# Side-chain replacements in a minibinder against a DnaA N-terminal domain protein

The target is a DnaA N-terminal domain-containing protein from Orientia tsutsugamushi.

Target sequence: MYGYKIQDLQVTQFEQPTTVSQKQINEEEYLLNLSKQFDSNSTWYKVRESLIKSYGQTIDKKYFSELNIINEDNVSKKIFIKAKTGFADSYITSNHMENLAHAFKAQGFSFELVKFSNFNKI

Starting binder, the first baseline: SRRRIRELEREADRLDRQGDRLVRRYLRELERGEASQEEADRRFVEEHDPLYERYLAVEDELLAEEAAEAAAQ

Structure prediction before any mutation:
């Protein structure tokens, strides 16, 4: 093994990339475009990236992209988000509060979903 | 009226449930290989976008009804 020319194999292997599904290619392209909108080191980008990997770009495009960061408190490590529509607010409230909490916590933050209009009343 | 407000809230809840079913079906189809990514995306968007437009209309009407109710008090 140690007599094997590992460094020389690098040249040949660059012509034979690992097989990647069309789904992974589309996801990588979507994430690249997202990095043009948000700093890829930002908390929001990393949270969105986690959700895209879990649920795919189409779900992100229709629901998570409808969320805005309205305030970020770096002293308290708390981020306030608000949905642009009641539809997105209802989906997030019903399905992803814990997933968002986990994704933000992984970045050292807590979050609060600011209530959207009258649809948030009981 | 408060009755109309509750009717609109129930309609919004129905639309929310329909949206949830669309997402679950979409994810299931992809997970099980029952449709290509392109076909699943197209079907989802075709069903989602009219549902979204209905939701926006219900939301607008609800805001108007709540404003009218608040003014009456």
């Amino acid at each position: 093994m140690y007599g094997y020319k590992i460094q020389d194999l690098q040249v040949t292997q660059f012509e034979q990339p690992t097989t990647v599904s069309q789904k992974q290619i589309n996801e990588e392209e979507y994430l690249l475009n997202l990095s043009k909108q948000f700093d890829s080191n930002s908390t929001w980008y990393k949270v969105r990236e986690s959700l895209i990997k879990s649920y795919g770009q189409t779900i992100d495009k229709k629901y998570f992209s409808e969320l805005n960061i309205i305030n970020e408190d770096n002293v308290s490590k708390k981020i306030f988000i608000k949905a642009k529509t009641g539809f997105a607010d209802s989906y997030i409230t019903s399905n992803h509060m814990e997933n968002l909490a986990h994704a933000f916590k992984a970045q050292g933050f807590s979050f609060e979903l600011v209530k959207f209009s009258n649809f948030n009343k009981i | 009226s408060r009755r109309r407000i509750r009717e609109l809230e129930r309609e919004a809840d129905r639309l929310d449930r329909q949206g949830d079913r669309l997402v679950r079906r979409y994810l299931r189809e992809l997970e099980r290989g029952e449709a290509s990514q392109e076909e699943a995306d197209r079907r989802f968007v075709e069903e989602h976008d009219p549902l979204y437009e209905r939701y926006l209309a219900v939301e607008d009407e609800l805001l108007a009804e709540e404003a009218a109710e608040a003014a009456a008090q």

All structures and effects on binding described here come from computation, not experiment.

## L27R

Binder Leu27, in helix 1, rests against target Tyr55. What happens when it becomes arginine?

Prediction: The mutant is far less likely to bind, by the model, and is dropped. No reliable pose emerges; a charged group may be poorly suited to this hydrophobic contact.

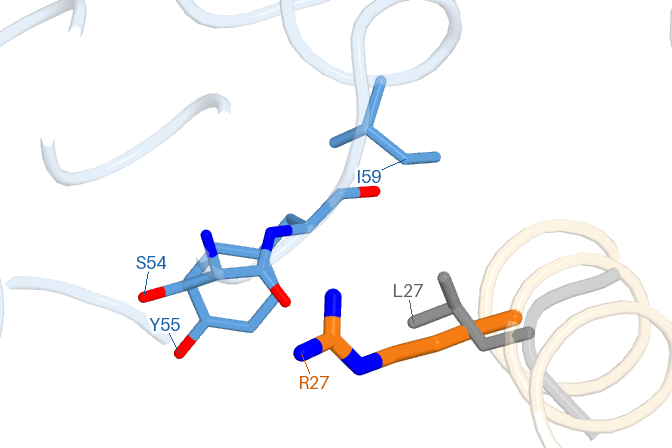
L27R overlaid on the baseline pose, with the old side chain gray, the new one orange, and target Ser54, Tyr55 and Ile59 blue. The close-ups each come from a single predicted structure, whose polar contacts are dashed; only those that persist from model to model count as bonds in the text.

## E59Y

In helix 2, binder Glu59 hydrogen-bonds to the backbone of target Gly86 and touches Phe116. How does tyrosine compare?

Prediction: The replacement is predicted to be deleterious, so Glu59 stays. The mutant's contacts are uncertain, but losing the acidic side chain may be the cost.

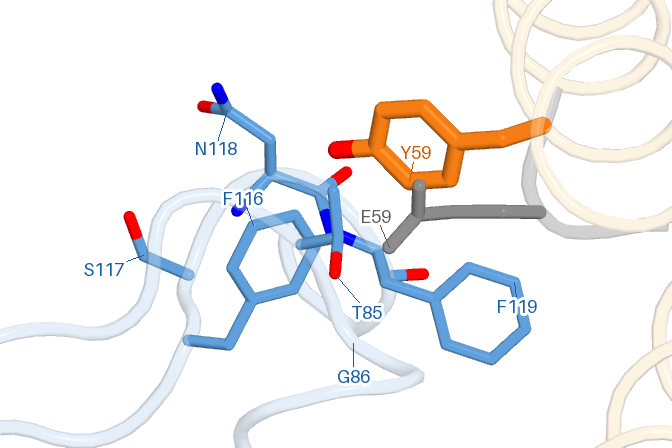
E59Y with target Gly86, Phe116 and Phe119.

## D16Y/D20Y/F44N

Binder Asp16 hydrogen-bonds to target Ser90, binder Asp20 grazes target Tyr91 and Asn95, and binder Phe44 lies against target Thr58. What do two tyrosines and an asparagine do here?

Prediction: Together they are predicted to destabilize the complex greatly, and none is kept. With simultaneous changes and no dependable pose, blame cannot be assigned.

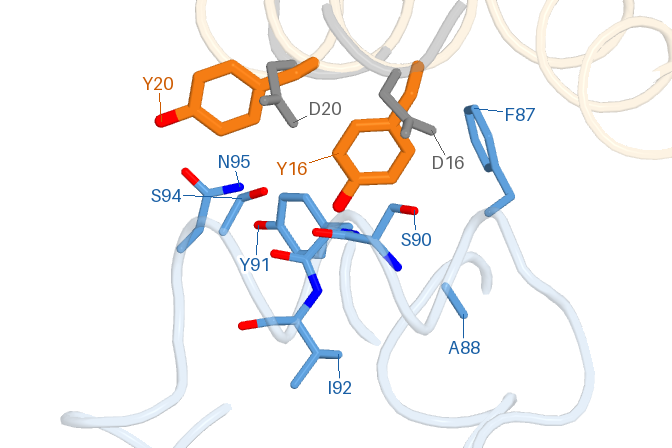
D16Y/D20Y overlaid on the baseline pose near target Phe87, Ser90, Tyr91 and Asn95.

## D49Y

Binder Asp49, in helix 2, forms a salt bridge with target Lys62. What if it becomes tyrosine?

Prediction: A strongly deleterious effect is predicted, and the baseline stands. The model cannot place the mutant confidently, probably because a bulky, neutral ring cannot supply the charge that pairs with the lysine.

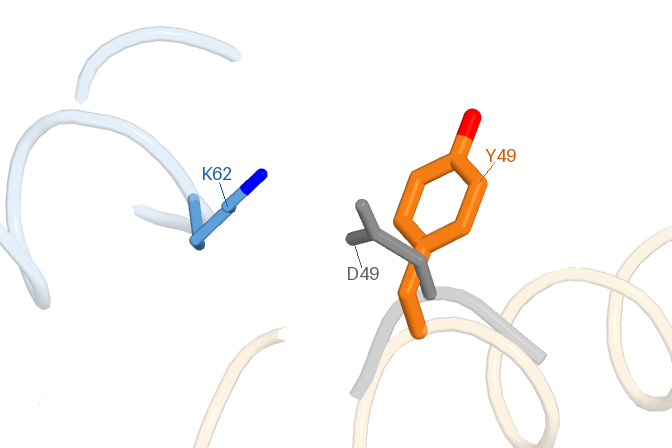
D49Y overlaid on the baseline pose beside target Lys62.

## D20M/R24A/D60R

In binder helix 1, Asp20 brushes target Tyr91 and Asn95, and binder Arg24 just reaches that same asparagine. Binder Asp60, in helix 2, has no steady partner. How do methionine, alanine and arginine fare?

Prediction: This mutant is more likely to bind, by the model, and becomes the baseline. Met20 packs against target Ser94, while Ala24 and Arg60 make no lasting target contact. A flexible, nonpolar chain may fit position 20 better than a short acid, though no replacement is tested alone.

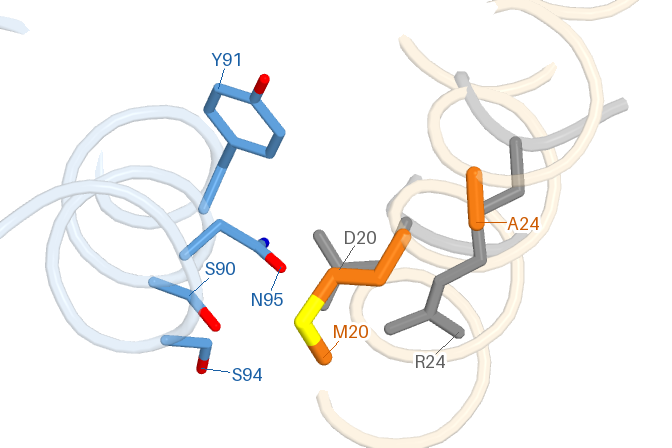
D20M/R24A with target Ser90, Tyr91, Ser94 and Asn95.

## Y26L

Binder Tyr26, in helix 1, covers target Thr58 and Ile59. What is the effect of leucine?

Prediction: Leucine is predicted to destabilize the complex severely and is discarded. No trustworthy pose results, which suggests that this site needs the broad ring or its hydroxyl as well as hydrophobicity.

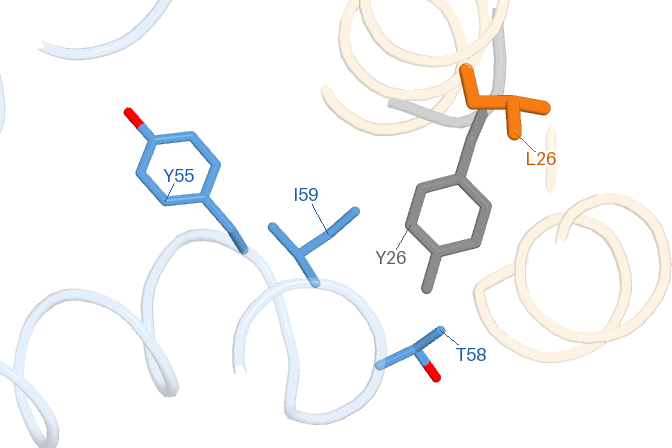
Y26L with target Tyr55, Thr58 and Ile59.

## L27V/F44L/Y55F

Binder Leu27 now only skims target Tyr55 and Ile59. Binder Phe44 meets target Thr58 and Lys62, and the binder's own Tyr55 lies on target Gly86 and Phe87. What follows from trimming all three?

Prediction: By the model, the mutant is much less likely to bind, so the baseline holds. Its contacts are unresolved. Smaller side chains may leave gaps, but the individual effects cannot be separated here.

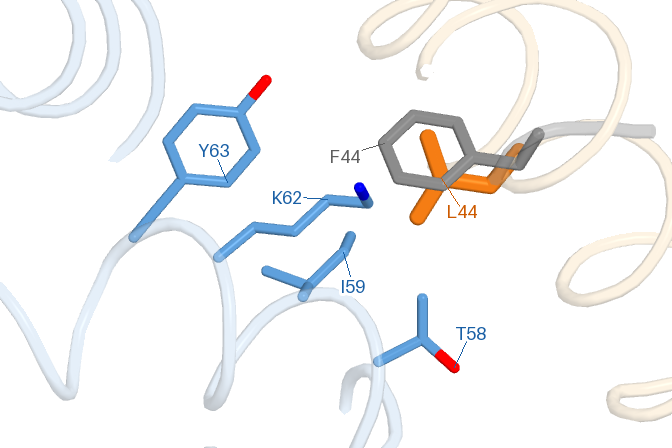
F44L with target Thr58, Ile59, Lys62 and Tyr63.

## Y52A

Binder Tyr52, in helix 2, hydrogen-bonds to target Glu66 and leans on Thr85 and Phe87. What does alanine change?

Prediction: The change is predicted to be deleterious and is not retained. Ala52 still touches target Phe87 but reaches neither Thr85 nor Glu66, a loss that plausibly explains the result.

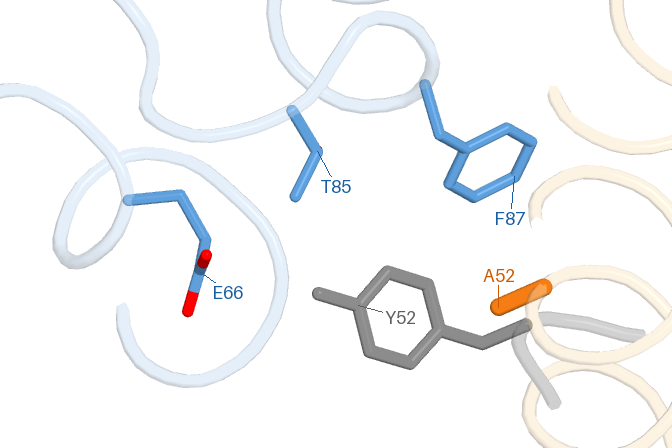
Y52A with target Glu66, Thr85 and Phe87.

## L51M

Binder Leu51, in helix 2, has no consistent target contact in this baseline. How does methionine do?

Prediction: Methionine is predicted to destabilize the complex, so leucine remains. Met51 does pack against target Phe87, and the contacts therefore leave the outcome unexplained.

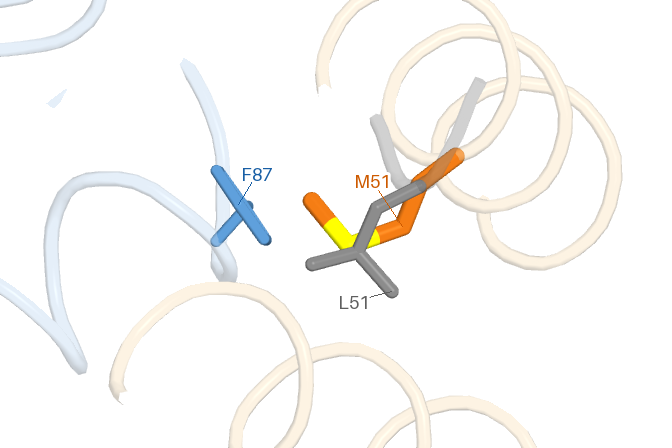
L51M beside target Phe87.

## Y55W

Binder Tyr55, in helix 2, sits over target Gly86 and Phe87. What happens with tryptophan?

Prediction: The replacement is predicted to be beneficial and joins the baseline. Trp55 keeps both contacts and extends to target Thr85. Binder Asp16 also gains target Phe87, and binder Met20 gains target Ser90 and Tyr91. Meanwhile, binder Tyr52 loses its hydrogen bond to target Glu66, and binder Glu59 lets go of target Gly86 and Phe116. The broader packing appears to outweigh these losses.

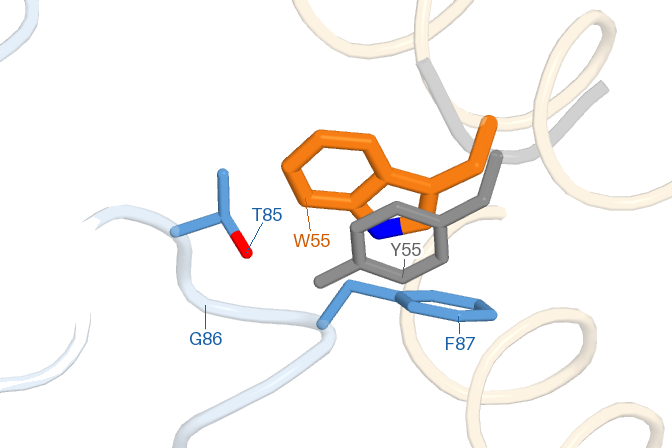
Y55W with target Thr85, Gly86 and Phe87.

## D16S

Binder Asp16, in helix 1, contacts target Phe87 and hydrogen-bonds to Ser90. How does serine compare?

Prediction: The serine mutant is far less likely to bind, by the model, and is set aside. It has no convincing pose. Serine can form hydrogen bonds, but may lack the reach or charge needed here.

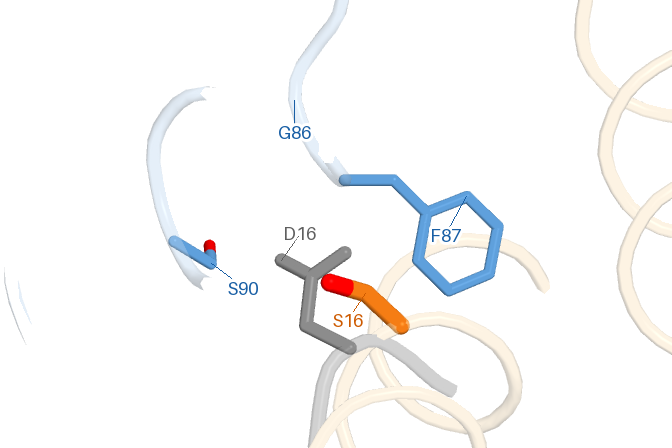
D16S with target Gly86, Phe87 and Ser90.

## Q37G/Y52M/L63E

Along helix 2, binder Gln37 hydrogen-bonds to target Lys23, binder Tyr52 rests on target Phe87, and binder Leu63 grazes target Lys121. What do glycine, methionine and glutamate bring?

Prediction: The combination is predicted to be highly deleterious, leaving the baseline unchanged. New contacts cannot be read reliably. Glycine may weaken the helix and methionine gives up an aromatic ring, but neither cause is isolated.

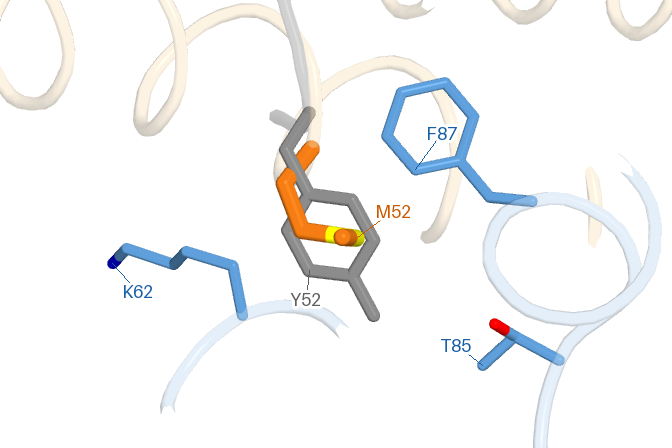
Y52M with target Lys62, Thr85 and Phe87.

## Y26N/D41A/L63G

Binder Tyr26 lies across target Thr58 and Ile59, binder Asp41 hydrogen-bonds to that threonine, and binder Leu63 lightly meets target Lys121. What if they become asparagine, alanine and glycine?

Prediction: These replacements are predicted to destabilize the complex sharply and are rejected. The pose is uncertain. Disturbing contacts with target Thr58 from both helices is one possible cause, though the glycine could contribute too.

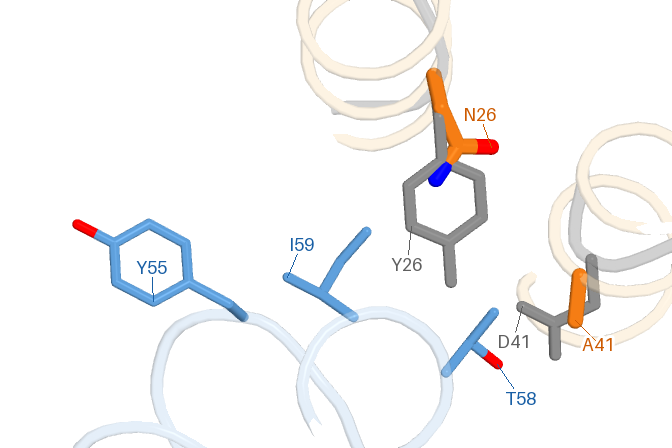
Y26N/D41A overlaid on the baseline pose near target Tyr55, Thr58 and Ile59.

## D16E

Binder Asp16 touches target Phe87 and Ser90, hydrogen-bonding to the latter. What does lengthening it to glutamate do?

Prediction: Glutamate is predicted to stabilize the complex and is carried forward. Glu16 keeps the same partners and hydrogen bond, while binder Gln37 stops packing against target Lys23. The contacts alone do not explain the gain; the extra methylene may let the acid reach its partner with less strain.

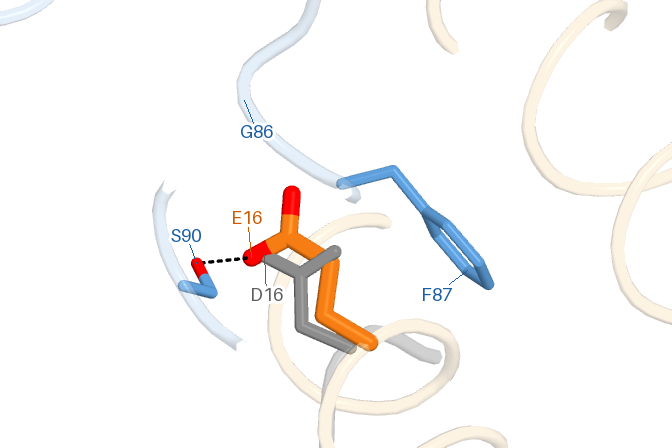
D16E with target Gly86, Phe87 and Ser90.

## F44L

Binder Phe44, in helix 2, now presses on target Thr58 and Ile59. How does leucine fare as the sole replacement?

Prediction: By the model, this mutant is much less likely to bind, so Phe44 stays. No clear pose emerges, suggesting that a smaller, branched chain cannot fill the space of the flat ring.

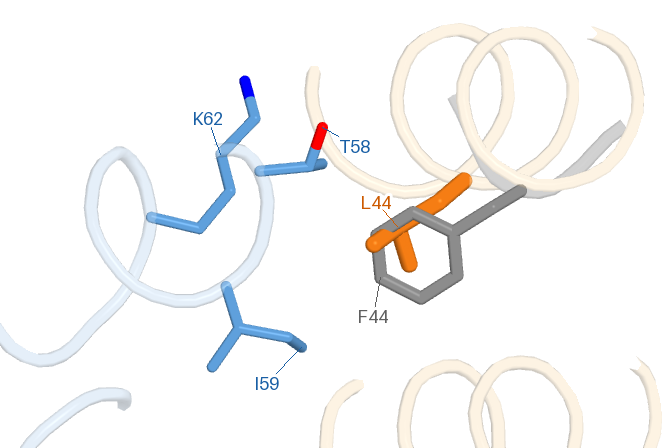
F44L with target Thr58, Ile59 and Lys62.

## F44Y/L63S/A67P

Binder Phe44 contacts target Thr58 and Ile59, while binder Leu63 and Ala67, farther along helix 2, have no steady partners. What comes of tyrosine, serine and proline?

Prediction: The set is predicted to be strongly deleterious and is not adopted. Its placement is unreliable. The added hydroxyl may fit poorly at position 44, or proline may disrupt the helix; this mutant cannot distinguish the causes.

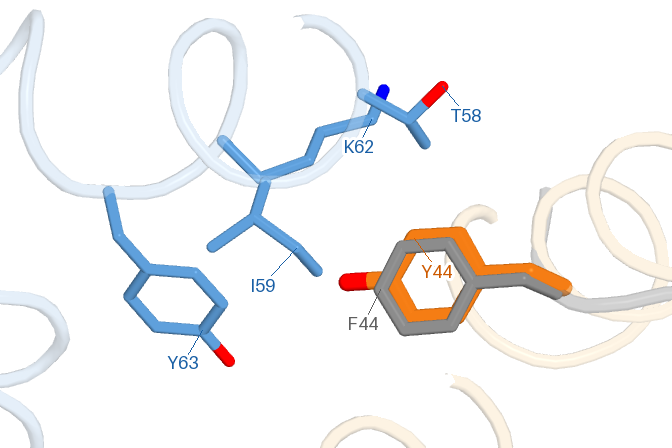
F44Y overlaid on the baseline pose near target Thr58, Ile59, Lys62 and Tyr63.

## E59T

Binder Glu59 has no persistent target contact in this baseline. What is the effect of threonine?

Prediction: Threonine is predicted to destabilize the complex greatly, and glutamate is retained. Thr59 also lacks a steady partner, so contacts offer no explanation. Since tyrosine fares poorly too, the negative charge may matter, and threonine's branching is also unfavorable in helices.

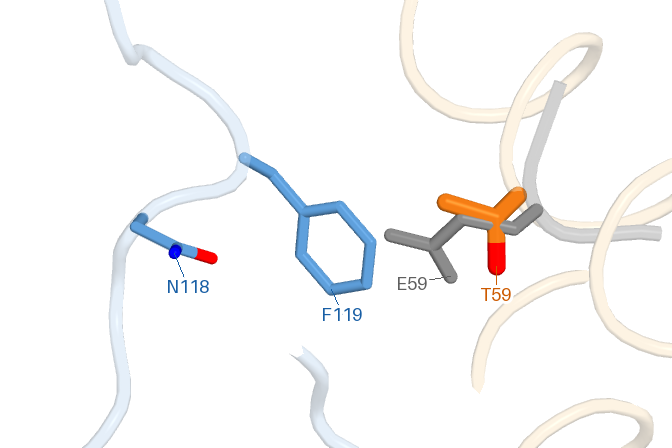
E59T with target Asn118 and Phe119.

## The design with D16E/D20M/R24A/Y55W/D60R

The D16E mutant, with the replacements it inherits, is the best design overall. By the model, it is far more likely to bind than the start, and its interface is confidently predicted.

Final sequence: SRRRIRELEREADRLERQGMRLVARYLRELERGEASQEEADRRFVEEHDPLYERWLAVERELLAEEAAEAAAQ

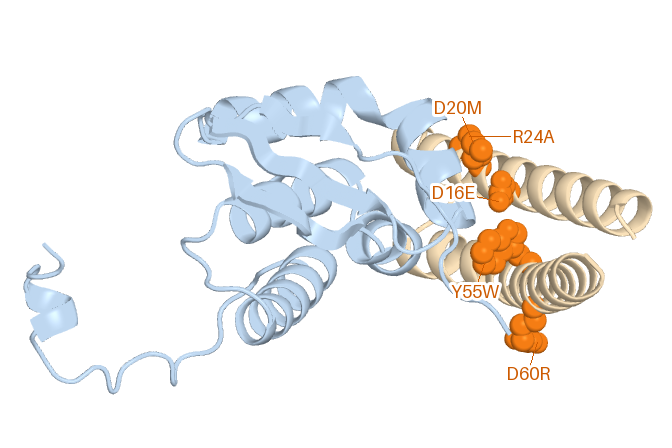
The whole final complex, with the target pale blue, the binder pale orange, and side chains that differ from the start as orange spheres.

## What does this target want from a binder?

The predictions favor broad hydrophobic packing on two neighboring patches. Target Tyr55, Thr58, Ile59 and Tyr63 receive binder Val23, Tyr26, Leu27 and Phe44, with aromatic rings preferred over leucine at 26 and 44. Target Thr85 to Phe87 suit a large ring at binder position 55, supported by binder Tyr52 and His48. Nearby, binder Met20 covers target Ser90, Tyr91 and Ser94, although its own contribution is untested.

Polar contacts complete the favored interface: binder Glu16 with target Ser90, binder Asp41 with target Thr58, binder His48 with target Tyr63, and binder Asp49 with target Lys62. At position 16, the longer acid ranks best.

On the binder, the predictions argue against shrinking the interface rings, placing arginine at 27, or giving up the acids at 16, 49 and 59. They also caution against judging by contacts alone, since Met51 adds one yet ranks lower, while Glu59 matters without a steady partner.